Interviewer: The target is Pyridoxamine 5'-phosphate oxidase putative domain-containing protein.

Target sequence: MKVAHDVFSETNPAYCTYALVAFTTAYLSVNEGGPEVPLIYLALPLALSGDLAIAFRGTNKSTGLLEWLERNPRVQVGLAARGNATMEIVTEAIRFACFTRVVEFGDGGRLRLGPRKFKKSARNALSEEPAQAIKHAERLGYWFAMTGSTRGVFDMMGLTV

Starting minibinder: MSPEEKLKKIAKFFDETPDNPDSGPQLFFAPARILGEKITKEKVERKLELFRKLALLEIDDQDEEEVKKVIKKYRKALKEELKIQKKEQ

Computed backbone of the complex, before any changes:
Amino acid sequence: MKVAHDVFSETNPAYCTYALVAFTTAYLSVNEGGPEVPLIYLALPLALSGDLAIAFRGTNKSTGLLEWLERNPRVQVGLAARGNATMEIVTEAIRFACFTRVVEFGDGGRLRLGPRKFKKSARNALSEEPAQAIKHAERLGYWFAMTGSTRGVFDMMGLTV
Amino acid sequence: MSPEEKLKKIAKFFDETPDNPDSGPQLFFAPARILGEKITKEKVERKLELFRKLALLEIDDQDEEEVKKVIKKYRKALKEELKIQKKEQ
Repeated sequence: MKVAHDVFSETNPAYCTYALVAFTTAYLSVNEGGPEVPLIYLALPLALSGDLAIAFRGTNKSTGLLEWLERNPRVQVGLAARGNATMEIVTEAIRFACFTRVVEFGDGGRLRLGPRKFKKSARNALSEEPAQAIKHAERLGYWFAMTGSTRGVFDMMGLTV
Repeated sequence: MSPEEKLKKIAKFFDETPDNPDSGPQLFFAPARILGEKITKEKVERKLELFRKLALLEIDDQDEEEVKKVIKKYRKALKEELKIQKKEQ
């Protein structure tokens, strides 16, 4: 708990859930089935780690996961360790999202948007860097969905499932 | 357990879990087993109280009575989880 004093660890569960919603919304816009939960354990660490922010420069929703990884091979270095170090934080975001019904568990272990929304005042209060990380989560949503499968994403990231 | 092994366990758990239309409590407790977290009543109640406060602060159109109903559902699931942990000891 106190071990995590970096940018990612200083965010409350609600902020991490903002990123989850942005990722899920973008994913659903490409693949209406929604993301499977394991993808959240990759996407949030990638989007919310400040040391990876520069890797998103010059990208947009159409860039795609393969091209992004080709431009930024460092993303794959130590990815499993990054995922493991953030698993509790990601789990708390999923727990909060489901508890509040901002997100719901859909068919086949996939997430969909639920009936509740964050207050606009809460989202509008984000400073520039946290707001940018939310946009990175959104891009990952498009890119992961364009890949077509959870297995495909893990394979591209160099993680055997 | 290595970081890669933990990610594999999470992925495998969800591939093998049957669909459950009311999965909020399932998603609340299942990761604890995967990550090796020991569940106690005290830890879960503190987390539910934090979630209550954050929900009322951050989520639009959320009220106290609806949140209380959700907490009751999670407390019922907590009782079952604690029984399971006792049997496995």

Every structure and outcome here reflects a computed view of the interface, not a laboratory measurement.

In a binder loop, I59 rests against target F96, T100, V102, R116 and F118. Would I59->Y be expected to bind less well than the starting design?

Designer: Yes, far less well, by prediction. The tyrosine keeps most of those neighbours but trades target R116 for K117, and binder E66 loses its salt bridge to R116. The larger ring probably crowds this site.

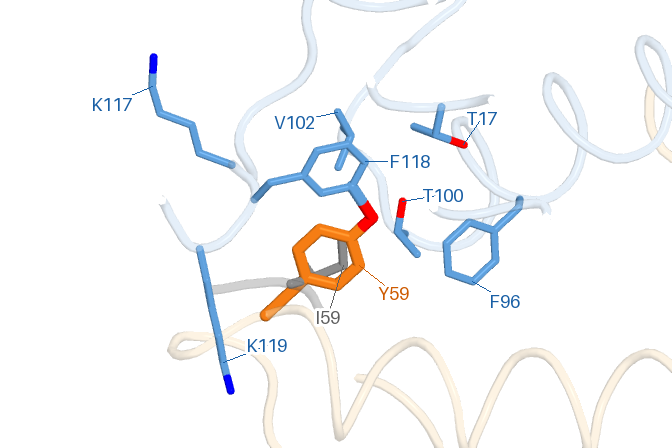
I59->Y, with the old side chain gray, the new one orange and target residues, including F96, T100 and F118, blue. These views use one predicted model apiece and draw its polar contacts as dashes; the text follows the consensus of the predictions, so the two can differ.

Interviewer: Binder F14, in helix 1, touches target V37 and P38, while loop residue D60 touches target K119 and pairs backbones with K117. What is the expected outcome of F14->L with D60->Q?

Designer: Binding is likely much impaired. The binder sits differently, with no lasting contact from L14, and Q60 only grazing target F105. This design alone cannot separate the two changes.

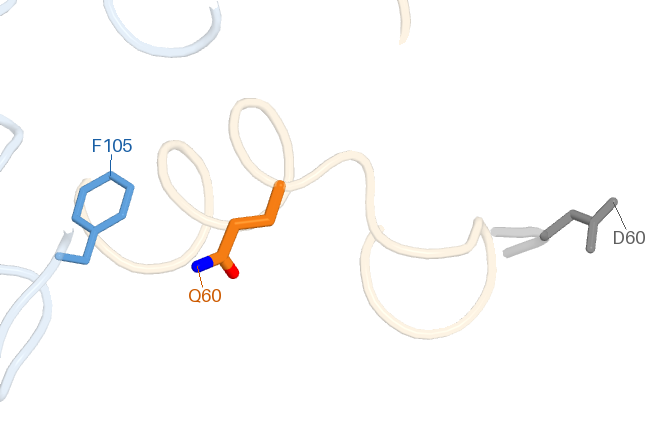
D60->Q near target F105, with the old binder laid onto the new pose.

Interviewer: In binder helix 3, F51 lies against target R95, F96 and F99. Is F51->L together with I59->Y predicted to bind more strongly?

Designer: No, it appears to bind far more weakly, and no reliable placement emerges. I59->Y was already damaging alone, so the leucine's share is unclear.

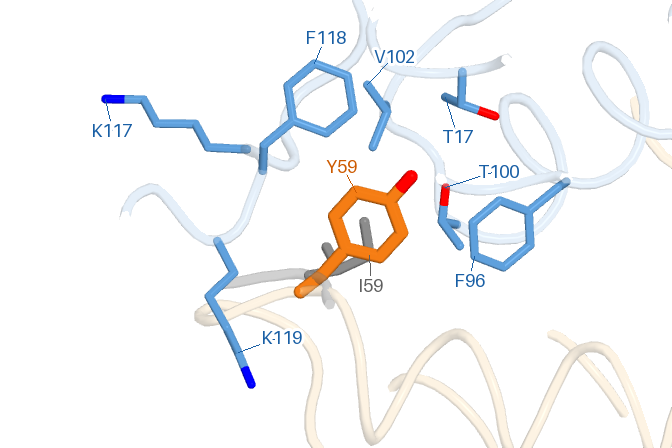
I59->Y among target F96, T100, V102 and F118.

Interviewer: What happens to binding with just D60->Q, in the loop beside target K117 and K119?

Designer: Predicted binding gets much weaker, and the binder's position becomes uncertain. Glutamine could make the same backbone hydrogen bond, so the contacts don't explain this. Aspartate may help shape the loop.

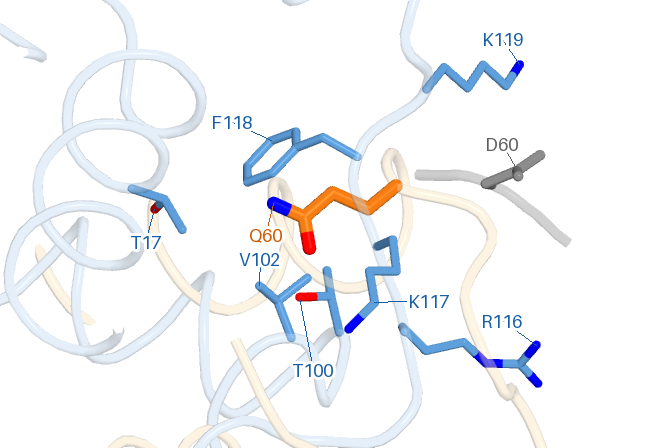
D60->Q laid onto the earlier pose, near target R116, K117 and K119.

Interviewer: Binder K6, in helix 1, hydrogen-bonds to target N84, and both it and L35 in helix 2 touch target M87. How does K6->R with L35->H compare with the best design so far?

Designer: Its predicted affinity falls far short, with no dependable bound arrangement. Arginine may fit poorly, or histidine may be too polar beside methionine, but neither change is isolated.

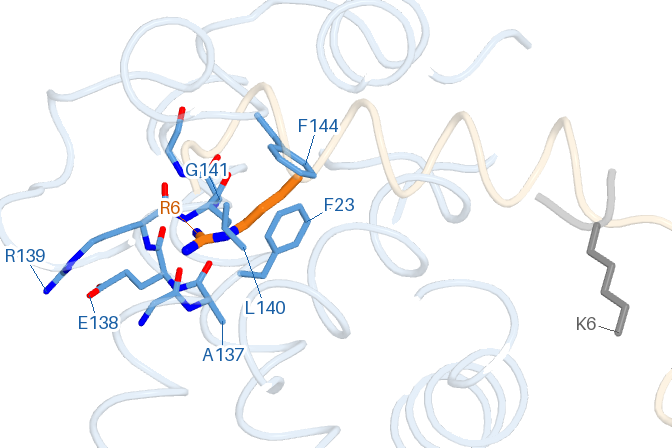
K6->R laid onto the earlier pose, with target residues including F23, R139 and Y142.

Interviewer: Binder K47, in helix 3, forms a salt bridge with target E92 but sits near the positive R95. Does K47->W improve binding when paired with F14->K, beside target V37 and P38?

Designer: No, the pair is predicted to be roughly neutral. W47 hydrogen-bonds to target E92 and lies against R95. K14 hardly reaches the target, but binder F13 now covers target V37, P38 and F105, perhaps standing in for the lost ring.

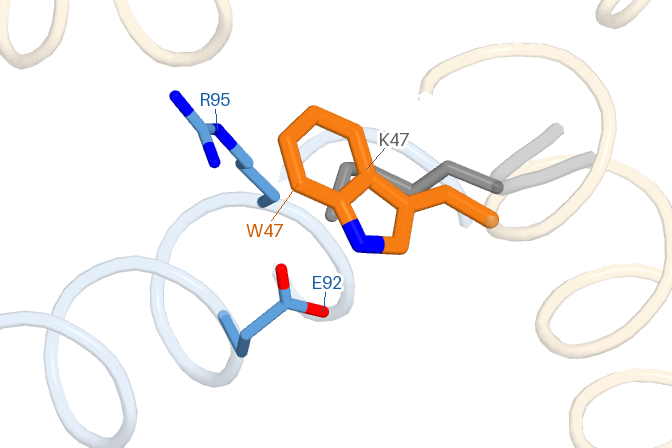
K47->W beside target E92 and R95.

Interviewer: Would F51->I, replacing the ring against target R95, F96 and F99, bind less well?

Designer: Yes, it is expected to bind far less well, with no trustworthy placement. Isoleucine is still hydrophobic, so this patch probably needs the reach and flat face of a ring.

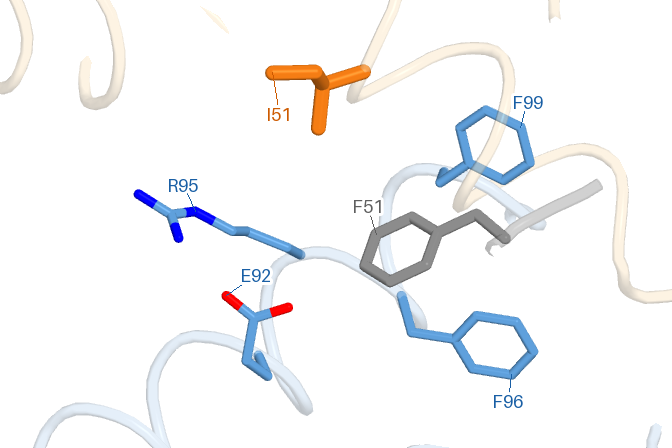
F51->I laid onto the earlier pose, near target R95, F96 and F99.

Interviewer: In binder helix 2, F28 leans on target R95 and hydrogen-bonds to it through the backbone. Give me the expected outcome of F28->E.

Designer: Binding is likely severely impaired, and the bound position is unresolved. Glutamate might seem a natural partner for arginine, but a ring against that long side chain may matter more than an opposite charge.

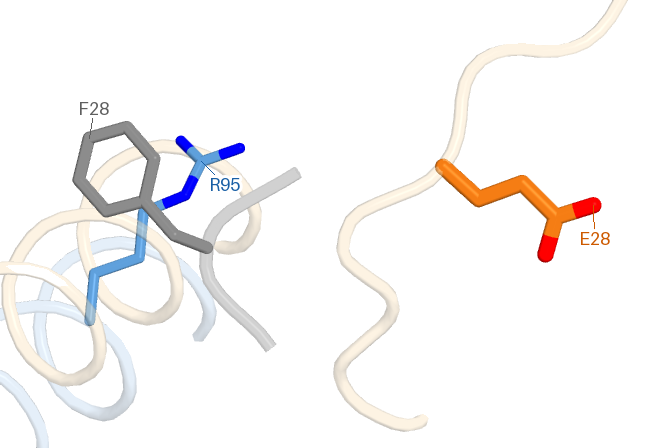
F28->E laid onto the earlier pose, beside target R95.

Interviewer: Binder I10, in helix 1, contacts target Y41 and M87, while R52 in helix 3 only brushes target F99. Is I10->V with R52->H predicted to bind more strongly?

Designer: No, it appears comparable. V10 keeps target Y41 but loses M87, H52 stays marginal, and binder I59 loses contact with target R116. A slightly smaller hydrophobic residue seems sufficient at position 10.

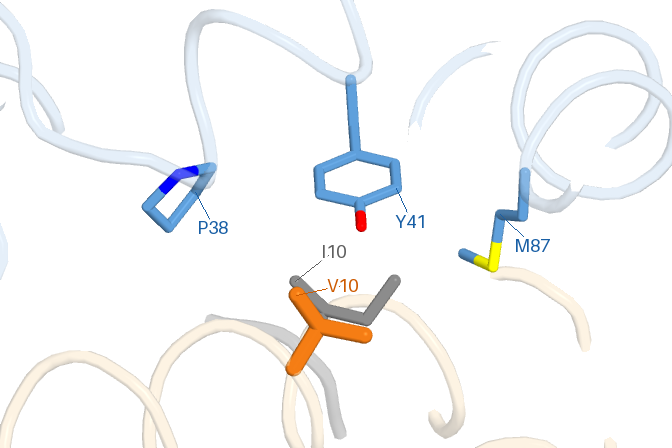
I10->V near target P38, Y41 and M87.

Interviewer: Binder L54, in helix 3, sits against target P13 and F96. What happens if we go with L54->N?

Designer: Modelled binding is roughly unchanged, so the starting design remains the best design so far. Asparagine touches the same residues, suggesting that similar size can suffice here despite the added polarity.

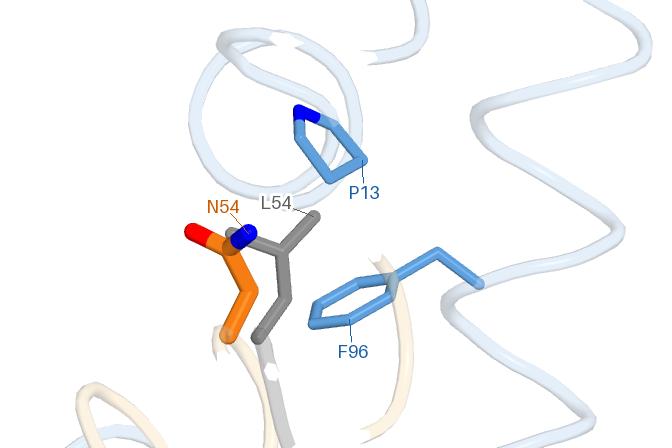
L54->N beside target P13 and F96.

Interviewer: Early in binder helix 1, P3 touches target A80, A81 and N84. How does P3->F compare in affinity?

Designer: It is predicted to far outperform the starting design, and becomes the best design so far. The ring reaches target Y41, G83 and M87 while keeping A80 and N84, probably filling space that proline left open. Binder E4 also gains contacts with target T160 and V161, including a hydrogen bond to the T160 backbone, though binder L7 leaves target M87 and binder I59 leaves target R116.

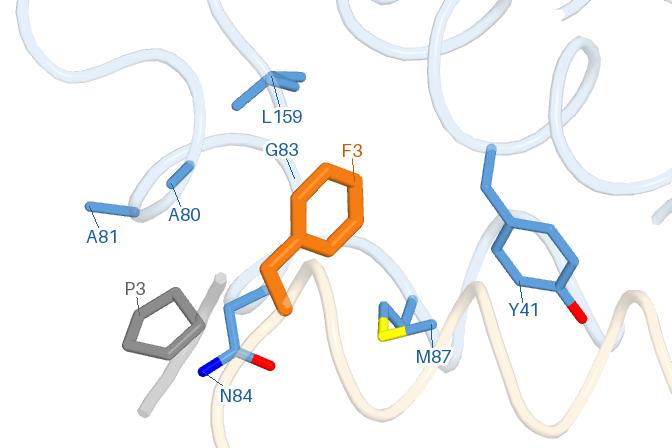
P3->F among target Y41, A80, G83, N84 and M87.

Interviewer: With F3 carried forward, binder F51 touches target P13, R95, F96 and F99, and A55, a helical turn away, touches target F96. Does F51->I with A55->W improve binding?

Designer: No, it makes predicted binding much worse. I51 loses target P13 and R95, and W55 lies on target F99 and T100, while binder V67 loses its contact with F99. A ring added nearby apparently cannot make up for the one removed.

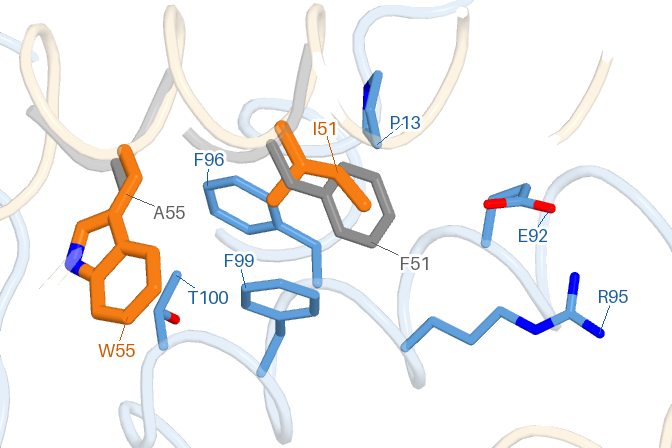
F51->I and A55->W near target R95, F96, F99 and T100.

Interviewer: Binder loop residue D19 touches target G106 and forms a salt bridge with R112, but lies near the negative D107. Binder L27, in helix 2, touches target F105. Would D19->L with L27->V bind less well?

Designer: No, it is predicted to bind better, and both changes join F3 in the best design so far. L19 and V27 both contact target F105. Target R101 gains a hydrogen bond with the backbone of binder P21 and a salt bridge with binder D22, and binder I59 regains target R116. More hydrophobic cover and less charge repulsion may help, though neither change can take the credit alone.

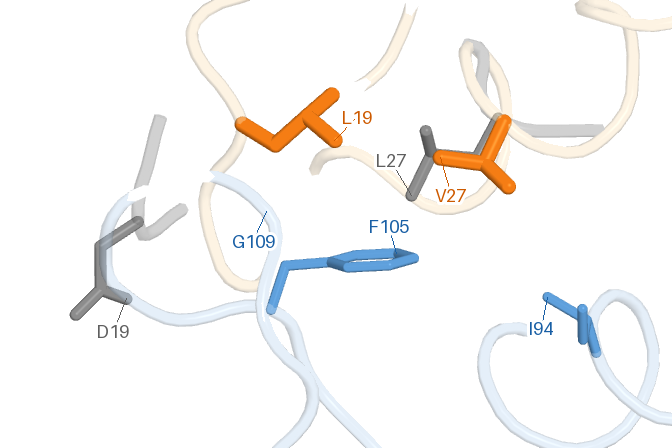
D19->L and L27->V near target I94, F105 and G109, with the old binder laid onto the new pose.

Interviewer: Binder F3 now touches target Y41, A80, G83, N84, M87 and L159. What outcome should we expect from F3->L?

Designer: Likely comparable binding, so F3 stays. Leucine retains only target A80 and G83, so the contacts don't readily explain the tie. Perhaps the earlier gain came from replacing proline with a larger hydrophobic residue, aromatic or not.

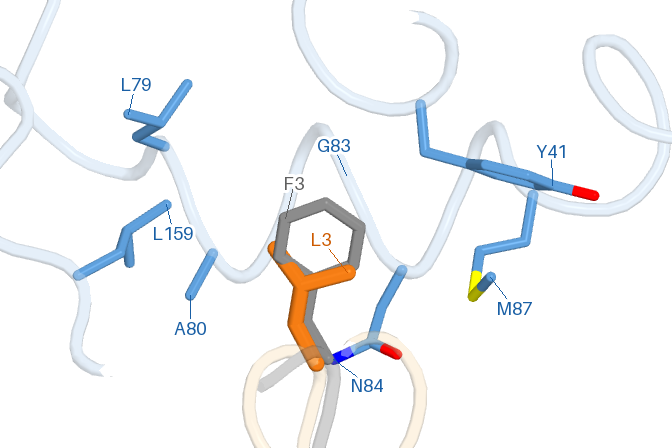
F3->L among target Y41, A80, G83 and M87.

Interviewer: Binder loop residue E37 forms a salt bridge with target R95, close to the like-charged E88. Is E37->D predicted to bind more strongly?

Designer: No, it looks about the same and is not kept. The shorter aspartate makes no persistent target contact, suggesting that the salt bridge adds little overall, possibly because nearby repulsion offsets it.

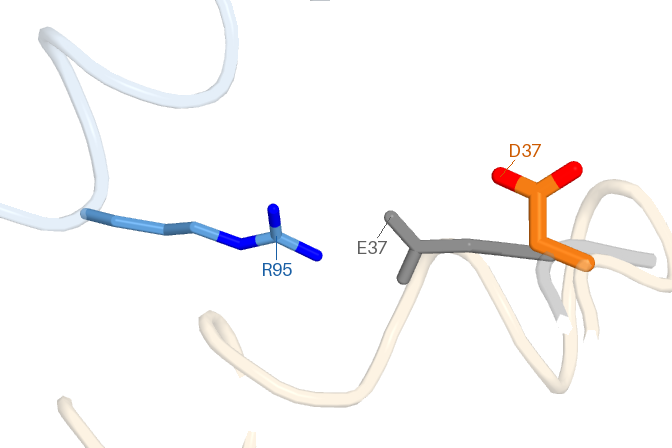
E37->D near target R95.

Interviewer: Binder A55 now only skims target F96, F99 and T100, while E66 in helix 4 forms a salt bridge with target R116. What happens with A55->P and E66->D?

Designer: Computed binding gets much weaker. P55 has no stable target contact, D66 scarcely reaches target R116, and binder F51 and L54 lose target P13 and A14, respectively. Proline may distort helix 3, and the lost salt bridge may also matter, but their effects cannot be separated.

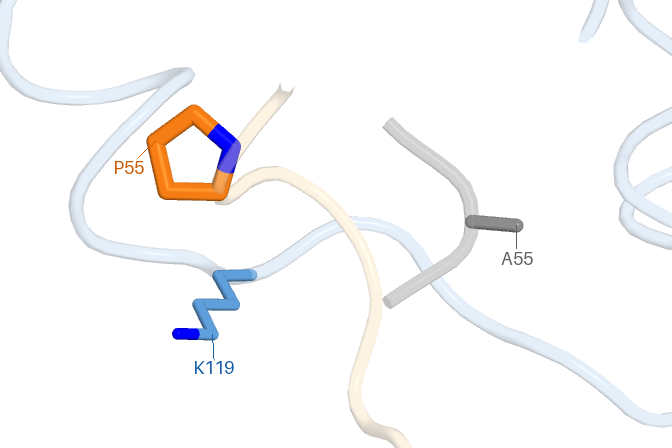
A55->P with target K119, with the old binder laid onto the new pose.

Interviewer: At the end of binder helix 3, E58 touches target M1 and F118 and pairs backbones with K119. How does E58->F compare with the best design so far?

Designer: Its predicted affinity matches closely, so E58 stays. F58 keeps the backbone bond and touches target A14, F118 and A122, while binder D22 loses its salt bridge to target R101. The backbone may count for more than the side chain here.

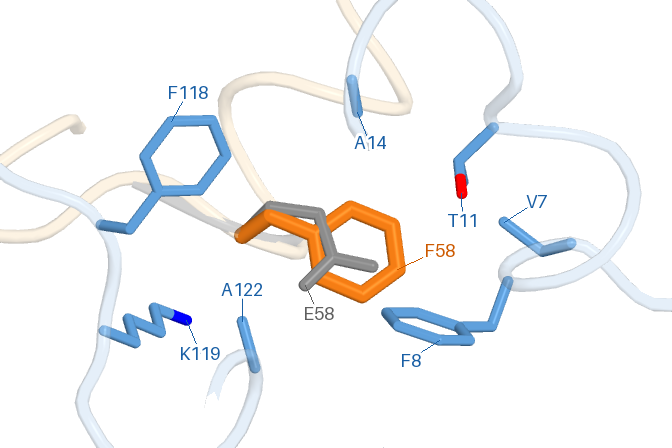
E58->F near target A14, F118, K119 and A122.

Interviewer: Which design is best overall?

Designer: The one carrying P3->F, D19->L and L27->V, which is predicted to bind far better than the start.

Its sequence: MSFEEKLKKIAKFFDETPLNPDSGPQVFFAPARILGEKITKEKVERKLELFRKLALLEIDDQDEEEVKKVIKKYRKALKEELKIQKKEQ

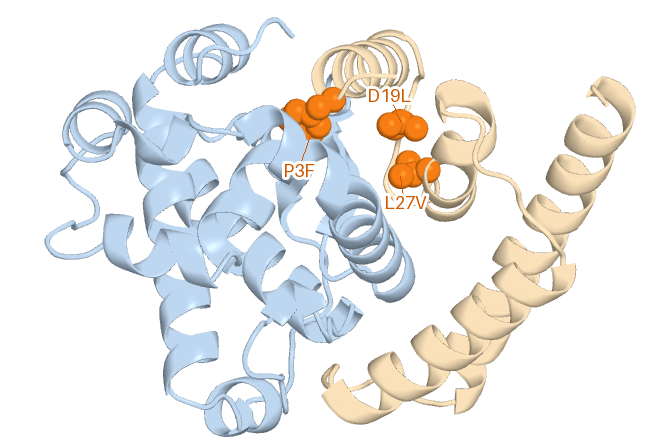
The whole final complex, with the target pale blue, the binder pale orange and side chains that differ from the start as orange spheres.

Interviewer: What does this target want from a binder?

Designer: The predictions favor phenylalanine at binder position 51, against target P13, R95, F96 and F99, and at position 28, against target R95. Binder L48, V67, I71 and Y74 also surround target F99, though no design varies them. Along target R116 to K119, the preference is for binder I59 and D60, with the loop's backbone hydrogen bonds intact.

They also favor a sizeable hydrophobic residue, phenylalanine or leucine, at binder position 3 near target A80 and G83, and the binder pair L19 and V27 against target F105. Binder positions 37, 54 and 58 tolerate the changes tried.

The predictions argue against isoleucine at binder position 51, glutamate at 28, tyrosine at 59 and glutamine at 60. They also disfavor K6->R with L35->H, and A55->P with E66->D, although that evidence applies only to the pairs.